The starting design was a 64-residue minibinder modelled against a fimbrial protein from Serratia.

Target sequence: MKRFMALAGLLASLTAQSAELEPAQLIPHPAESRCSVSASTDQIDYGRQTRWQLRTTPGTALLSPGERPVTIRVACPYRQTLRLKLQGETGPNGRLRYGDRGYLQVRLDSAQIDGHPANLTLSPAGEAETTVTLPAMMPTNAVLTAGEPGRAEIGRSLSLQISLTPLLTEQDSRVSAQTDSRGALSFVLLD

Starting binder: MEEERRRLREFVRRERERMEREAGGRPEASLFLYIKPDGNLPIVPTQNMDEDDDEAVVEALLAN

Folding the sequences together gives this model.
Amino acid sequence: MKRFMALAGLLASLTAQSAELEPAQLIPHPAESRCSVSASTDQIDYGRQTRWQLRTTPGTALLSPGERPVTIRVACPYRQTLRLKLQGETGPNGRLRYGDRGYLQVRLDSAQIDGHPANLTLSPAGEAETTVTLPAMMPTNAVLTAGEPGRAEIGRSLSLQISLTPLLTEQDSRVSAQTDSRGALSFVLLD
Amino acid sequence: MEEERRRLREFVRRERERMEREAGGRPEASLFLYIKPDGNLPIVPTQNMDEDDDEAVVEALLAN
């Protein structure tokens, strides 16, 4: 019973780390009056692997290492419509390119506006808005809008949970080719 | 290696220029995700990327 008093020191260190990632100010001023788009991921490290554990993707000759979850966050100083466009290099079928011959799948898993489950619409390039049923694949150049078709929702924040899945050819999956295989995508907040 | 670094610079620049072209100029709020092909699929997120950020992204991609 003499050893029960040693736990007070751990709580202080946890609170200090969580404050570093939050905005320092809630009241906007000229340098901080703009919207931002940021990302966060789980920092779970399963150990570095020199080779992906690849599986055949159904209906293709492509291999997948699995998926990486990412949270995309939009934060605005004032309430407004929240419209986010996915951009990137596209292949012949409108899918995002990954490496020389592969693709990057983007699945939208869930969304919140101002901390509440969000209704979403998706407008592929040159097409009308449709209601999104989650989970859904997110096409390139599509505009994602919080709200219903024709009735955009106003808010200050939008959070999207997405999953990124590279699809590789066997040639691109080899260790020597992996150093040259990479992808990029961007999210642009529309006015 | 210098050749790998040069290829990464070209990749990073090309993707930034594509985003700016498709957005009709430099957007006020944007996010890039650069994805490297290792076993953990590391992601290099960059907010409001411009030309001055290219080297930092290249270094982040080389570090893993």
């Amino acid at each position: 019973m003499k050893r029960f008093m040693a736990l007070a020191g751990l709580l202080a260190s946890l609170t200090a780390q969580s404050a570093e990632l939050e905005p320092a100010q809630l009241i906007p001023h000229p340098a901080e009056s703009r919207c931002s788009v940021s990302a966060s991921t789980d920092q779970i490290d399963y150990g570095r692997q020199t080779r992906w554990q690849l599986r055949t993707t159904p209906g293709t000759a492509l291999l997948s290492p699995g998926e990486r979850p990412v949270t995309i966050r939009v934060a605005c100083p004032y309430r407004q419509t929240l419209r986010l466009k996915l951009q990137g290099e596209t292949g012949p079928n409108g899918r995002l390119r990954y490496g020389d011959r592969g693709y990057l799948q983007v699945r939208l898993d869930s969304a919140q506006i101002d901390g509440h489950p969000a209704n979403l619409t998706l407008s592929p390039a040159g097409e009308a808005e449709t209601t999104v049923t989650l989970p859904a694949m997110m096409p390139t150049n599509a505009v994602l809008t919080a709200g219903e078709p024709g009735r955009a929702e106003i808010g200050r924040s939008l959070s999207l949970q997405i999953s990124l899945t590279p699809l590789l050819t066997e040639q691109d999956s080899r260790v020597s080719a992996q150093t040259d295989s990479r992808g990029a995508l961007s999210f642009v907040l529309l006015d | 290696m210098e050749e790998e670094r040069r290829r990464l610079r070209e990749f990073v620049r090309r993707e930034r220029e594509r985003m700016e072209r498709e957005a009709g100029g430099r957007p006020e709020a944007s996010l890039f995700l650069y994805i490297k092909p290792d076993g953990n699929l590391p992601i290099v997120p960059t907010q409001n990327m411009d030309e001055d950020d290219d080297e930092a992204v290249v270094e982040a991609l080389l570090a893993n």

The binder laid its first strand alongside the target's C-terminal strand, with binder A29, L31, L33 and I35 forming backbone hydrogen bonds to target L189, F187, L185 and G183, respectively. Its first helix rested against the same target strand and reached target E89, while its second strand touched target V37, S38 and R68. All structures here were computed, and every effect on binding comes from a calculated interface score rather than a measurement. Each candidate was built from, and compared with, the best design so far, called the baseline.

R18Q, F32D and L41A together gave a far poorer predicted binder. In the baseline, binder R18 formed a salt bridge with target E89, F32 lay against target S186, and L41 met target P65, R68 and P166. The candidate could not be placed reliably, so the loss of a charge pair and two hydrophobic side chains is only a plausible explanation.

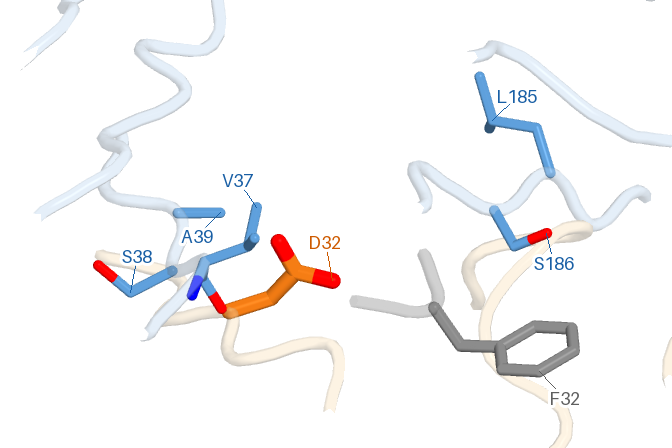
F32D overlaid on the earlier pose, with the old side chain in gray, the new one in orange, and target residues including L185 and S186 in blue. Here and below, any dashes link polar atoms that lie close in one sampled model; the description keeps to bonds found in a majority of the models.

The candidate with F11W, M19R and L31P was far inferior by the score. Binder F11 had covered target R182 to A184, M19 had touched target S186 and V188, and L31 had sat among target V37, S38, A39 and I72. No dependable pose emerged. Proline lacks the amide hydrogen used in strand pairing, which makes L31P a suspect, though it was not tested alone.

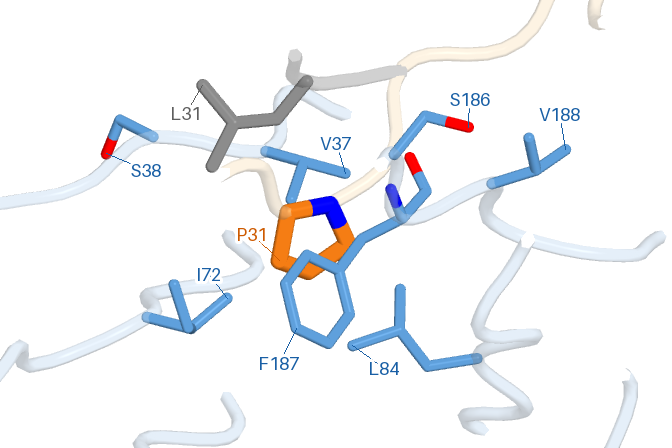
L31P overlaid on the earlier pose, near target V37, I72 and F187.

Combining L31A with D38E also produced a much poorer predicted binder, with no trustworthy placement. Binder D38, in a loop, had made no consistent target contact. The likelier cause was therefore L31A, since alanine can pair through its backbone but cannot fill leucine's space beside target V37 and I72.

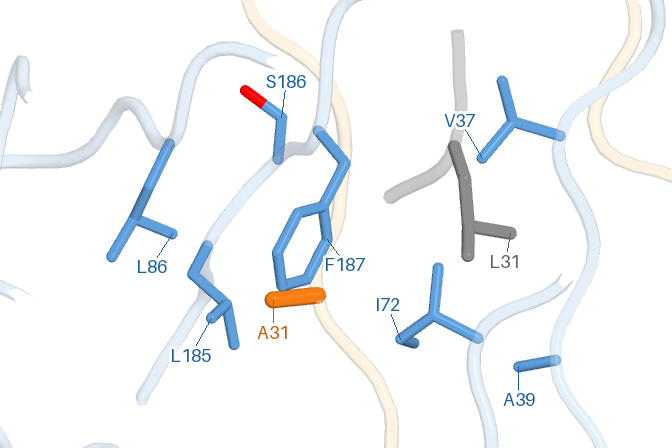
L31A superimposed on the earlier pose, with target V37, A39, I72 and F187.

With F11M, L33Q and L41F, the design was far inferior by the score. Binder F41 kept the leucine's contacts, while M11 retained only target R182. The binder's first strand slipped by two residues: Q33 paired with target G183 instead of L185, and A29 with target F187 instead of L189. A polar glutamine may have been unable to hold the register that leucine supported.

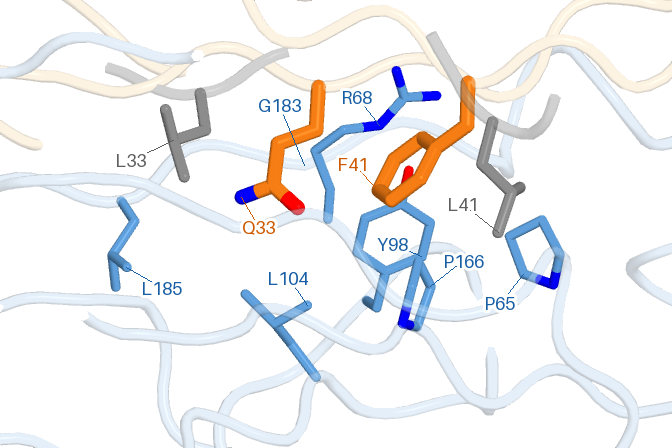
L33Q and L41F near target R68, Y98, G183 and L185, with the old binder overlaid on the new pose.

R18P plus K36E made a far poorer predicted binder, and its pose was uncertain. Proline removed the side chain that bridged to target E89 and may have distorted the first helix. Binder K36, on the first strand, had only grazed target Y98, but its charge reversal could also have mattered.

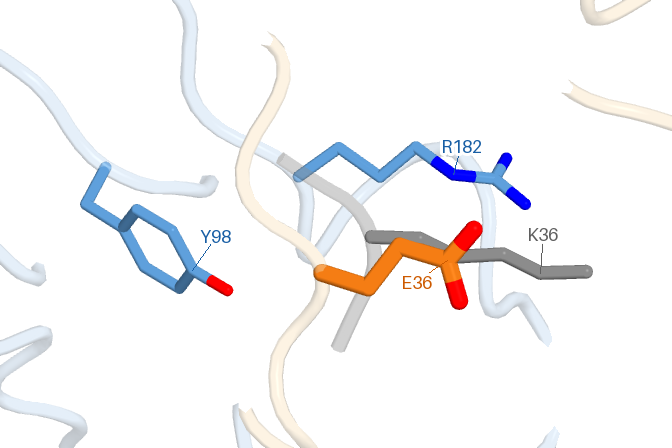
K36E beside target Y98 and R182.

The pair A29E and I43L was far inferior by the score. The pose moved, and binder E29 touched target R34 and hydrogen-bonded to the target C35 backbone, but no longer paired with the backbone of target L189. On the second strand, L43 merely brushed target V70 where isoleucine had rested on target R68. A new salt bridge from binder R26 to target D191 apparently did not compensate.

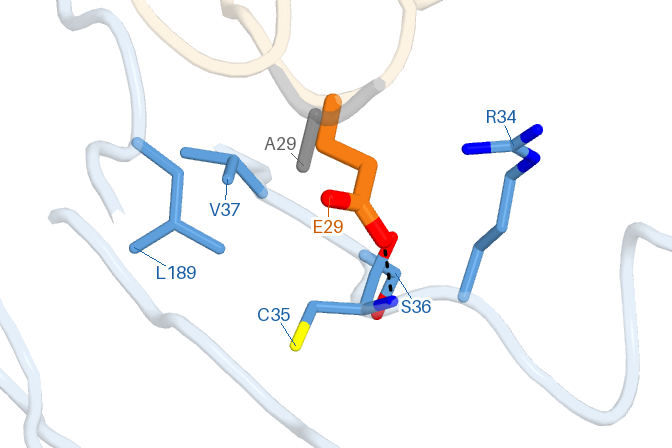
A29E among target R34, C35 and L189.

R7K, A29Y and I35V yielded a poorer predicted binder. In a shifted pose, binder Y29 and V35 both preserved their strand pairing, with V35 touching target Y98 and L104 rather than Y98 and L164. On the helix, K7 lost arginine's salt bridge to target D180. That loss or the smaller side chain at binder position 35 might explain the decline.

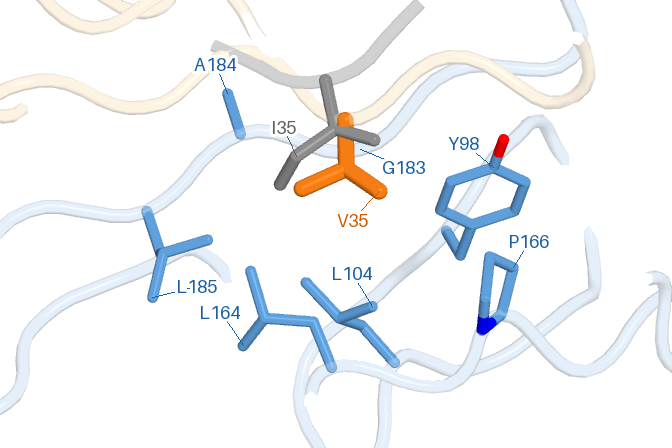
I35V with target Y98, L104, L164 and G183.

The replacements E15I, R18S and P37L left the design far inferior by the score. Binder I15 removed a negative charge close to target E89, but S18 gave up the salt bridge to that same residue. The pose shifted, and binder L37 added target L168 to the loop's contact with target S181. The extra packing may have counted for less than the lost arginine or proline's rigidity.

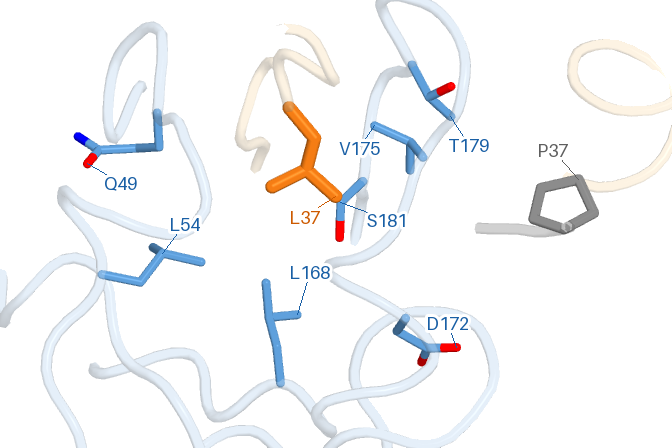
P37L near target L168 and S181, with the old binder superimposed on the new pose.

E28R, L31F and P37N resulted in a much poorer predicted binder that lacked a reliable pose. Binder E28 had only skimmed target C35, whereas L31 was surrounded by target side chains. Phenylalanine may have been too bulky there, and asparagine may have loosened the loop at binder position 37.

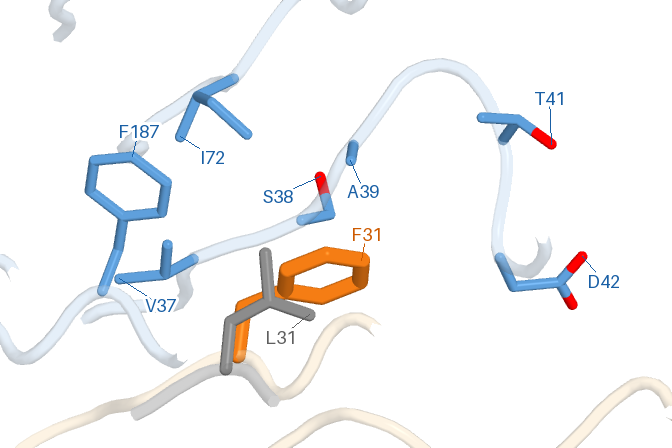
L31F among target V37, A39, I72 and F187.

E28R with T46V was superior by the score and became the baseline. Where glutamate had hardly reached the target, binder R28 formed a salt bridge with target D191, hydrogen-bonded to target Q80 and the L190 backbone, and lay against target L189. Binder position 46 made no lasting contact before or after. The arginine, complementing the target's acidic end, was thus the probable contributor, although it was not isolated and had not rescued the previous candidate.

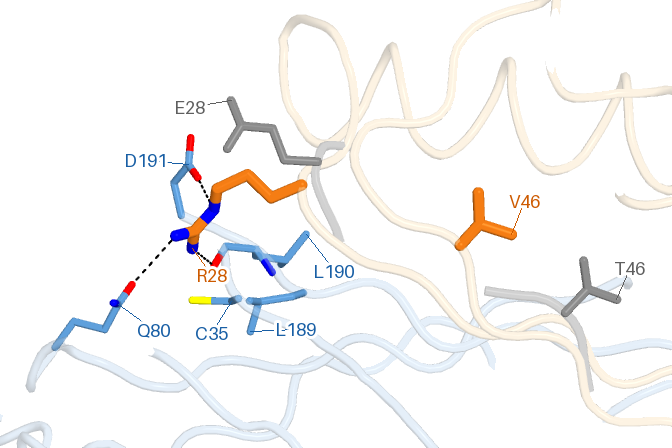
E28R and T46V, shown with target Q80, L189, L190 and D191.

R18E, S30F and P42S left the design about level with the baseline by the score. Binder R18, which now lay against target Q87 and G88, gave way to a glutamate that bridged to target K85. Binder F30 touched target V188 as serine had, and S42 made no steady contact. The pose shifted, adding helix contacts but costing binder R28 its hydrogen bonds and R7 its salt bridge, so gains and losses may have cancelled. These replacements were not kept.

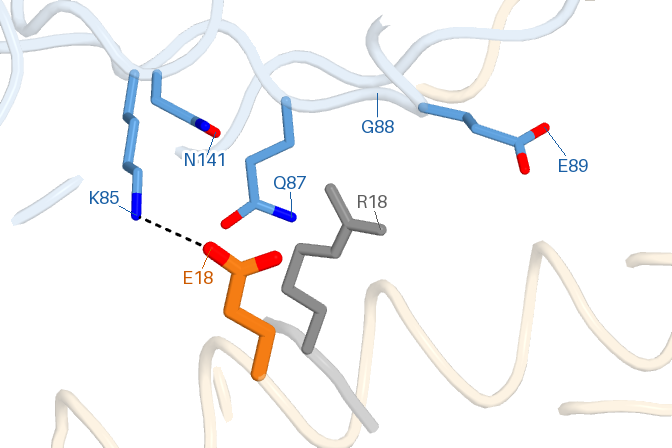
R18E near target K85, Q87, G88 and E89.

A candidate carrying E15H, I35W and I43L was a poorer predicted binder. Binder W35 kept its strand pairing and hydrogen-bonded to target Y98, but H15 lost the hydrogen bond that glutamate made to target S186 in this baseline. Binder L43 touched only target V70, whereas isoleucine had contacted target A39, D42 and I44 and paired with the D42 backbone. Those losses may have outweighed anything tryptophan offered.

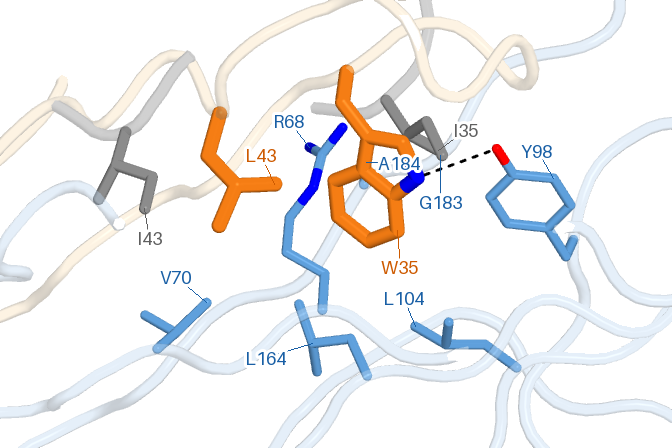
I35W and I43L with target V70, Y98, L104 and G183.

E22K and P37R proved far inferior by the score. Binder E22, on the first helix, had formed a salt bridge with target K85, and lysine put a like charge in its place. Binder R37 lost proline's contacts with target T179 and R182, and the bridge from binder R7 to target D180 also disappeared. Either replacement could have been responsible.

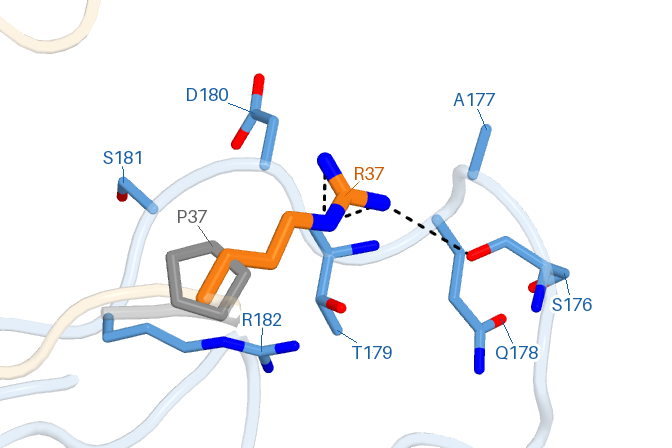
P37R beside target T179, D180, S181 and R182.

E15Y together with P37F gave a far poorer predicted binder. The replacements removed the glutamate that bonded to target S186 and the proline that rested on target T179 and R182. Without a credible pose, the contacts could not show what either aromatic ring did.

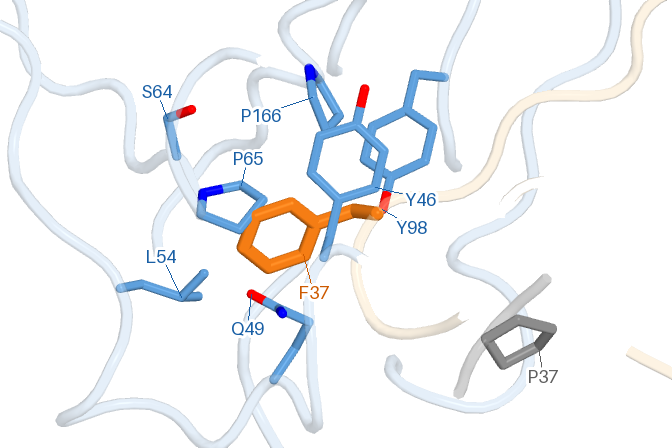
P37F overlaid on the earlier pose, near target Y46, Q49, L54 and Y98.

F11W, P42A and A60E made a better predicted binder and were carried forward. Binder F11 had touched only target A184 in the baseline, while the larger W11 spanned target E89, A184 and L185. Neither A42 nor E60, on the binder's second helix, contacted the target consistently. As the pose adjusted, binder E4 met target R182, and binder E15 and D38 gained backbone-involving hydrogen bonds with target Q87 and W52, respectively, although binder R7 lost its salt bridge. The broader ring is a reasonable explanation, but indirect effects of the other two remain possible, and F11W had fared badly alongside M19R and L31P.

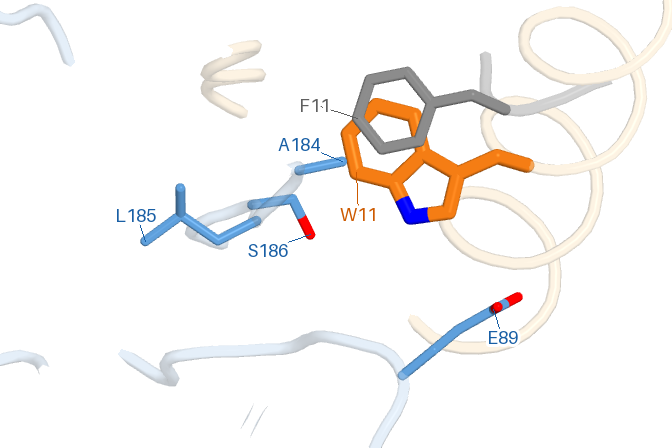
F11W against target E89, A184, L185 and S186.

That candidate was the best overall and far superior to the start by the score, with a confidently predicted interface. It carried F11W, E28R, P42A, T46V and A60E.

Final binder: MEEERRRLREWVRRERERMEREAGGRPRASLFLYIKPDGNLAIVPVQNMDEDDDEAVVEELLAN

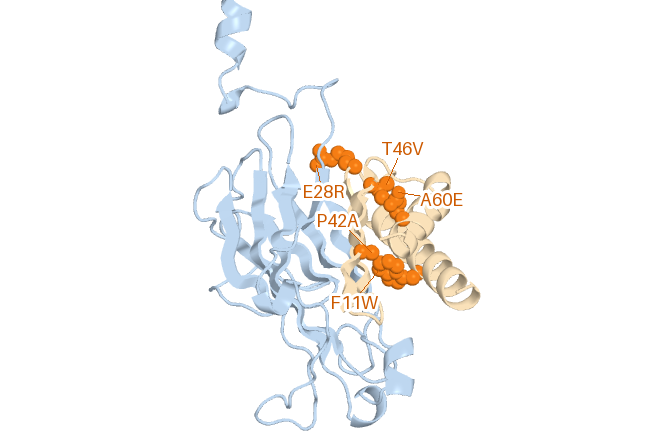
The final complex, with the target in pale blue, the binder in pale orange, and side chains that differ from the start as orange spheres.

For this target, the predictions favored a binder strand paired in register with target G183 to L189, with a small alanine at binder position 29, leucines at 31 and 33, and isoleucine at 35. Around that core, they favored a broad aromatic at binder position 11, arginine at 28 facing target D191, an acid at 22 facing target K85, and glutamate at 15 bonding to target Q87 and S186. Binder position 18 seemed able to take a long side chain of either charge.

The predictions disfavored candidates that put proline in the first helix or paired strand, resized binder L31, made L33 polar, or replaced the loop's P37 or the second strand's I43. Because every candidate combined replacements, these preferences are inferences, but they point toward preserving the paired strand and its aliphatic side chains while adding complementary contacts along its edges.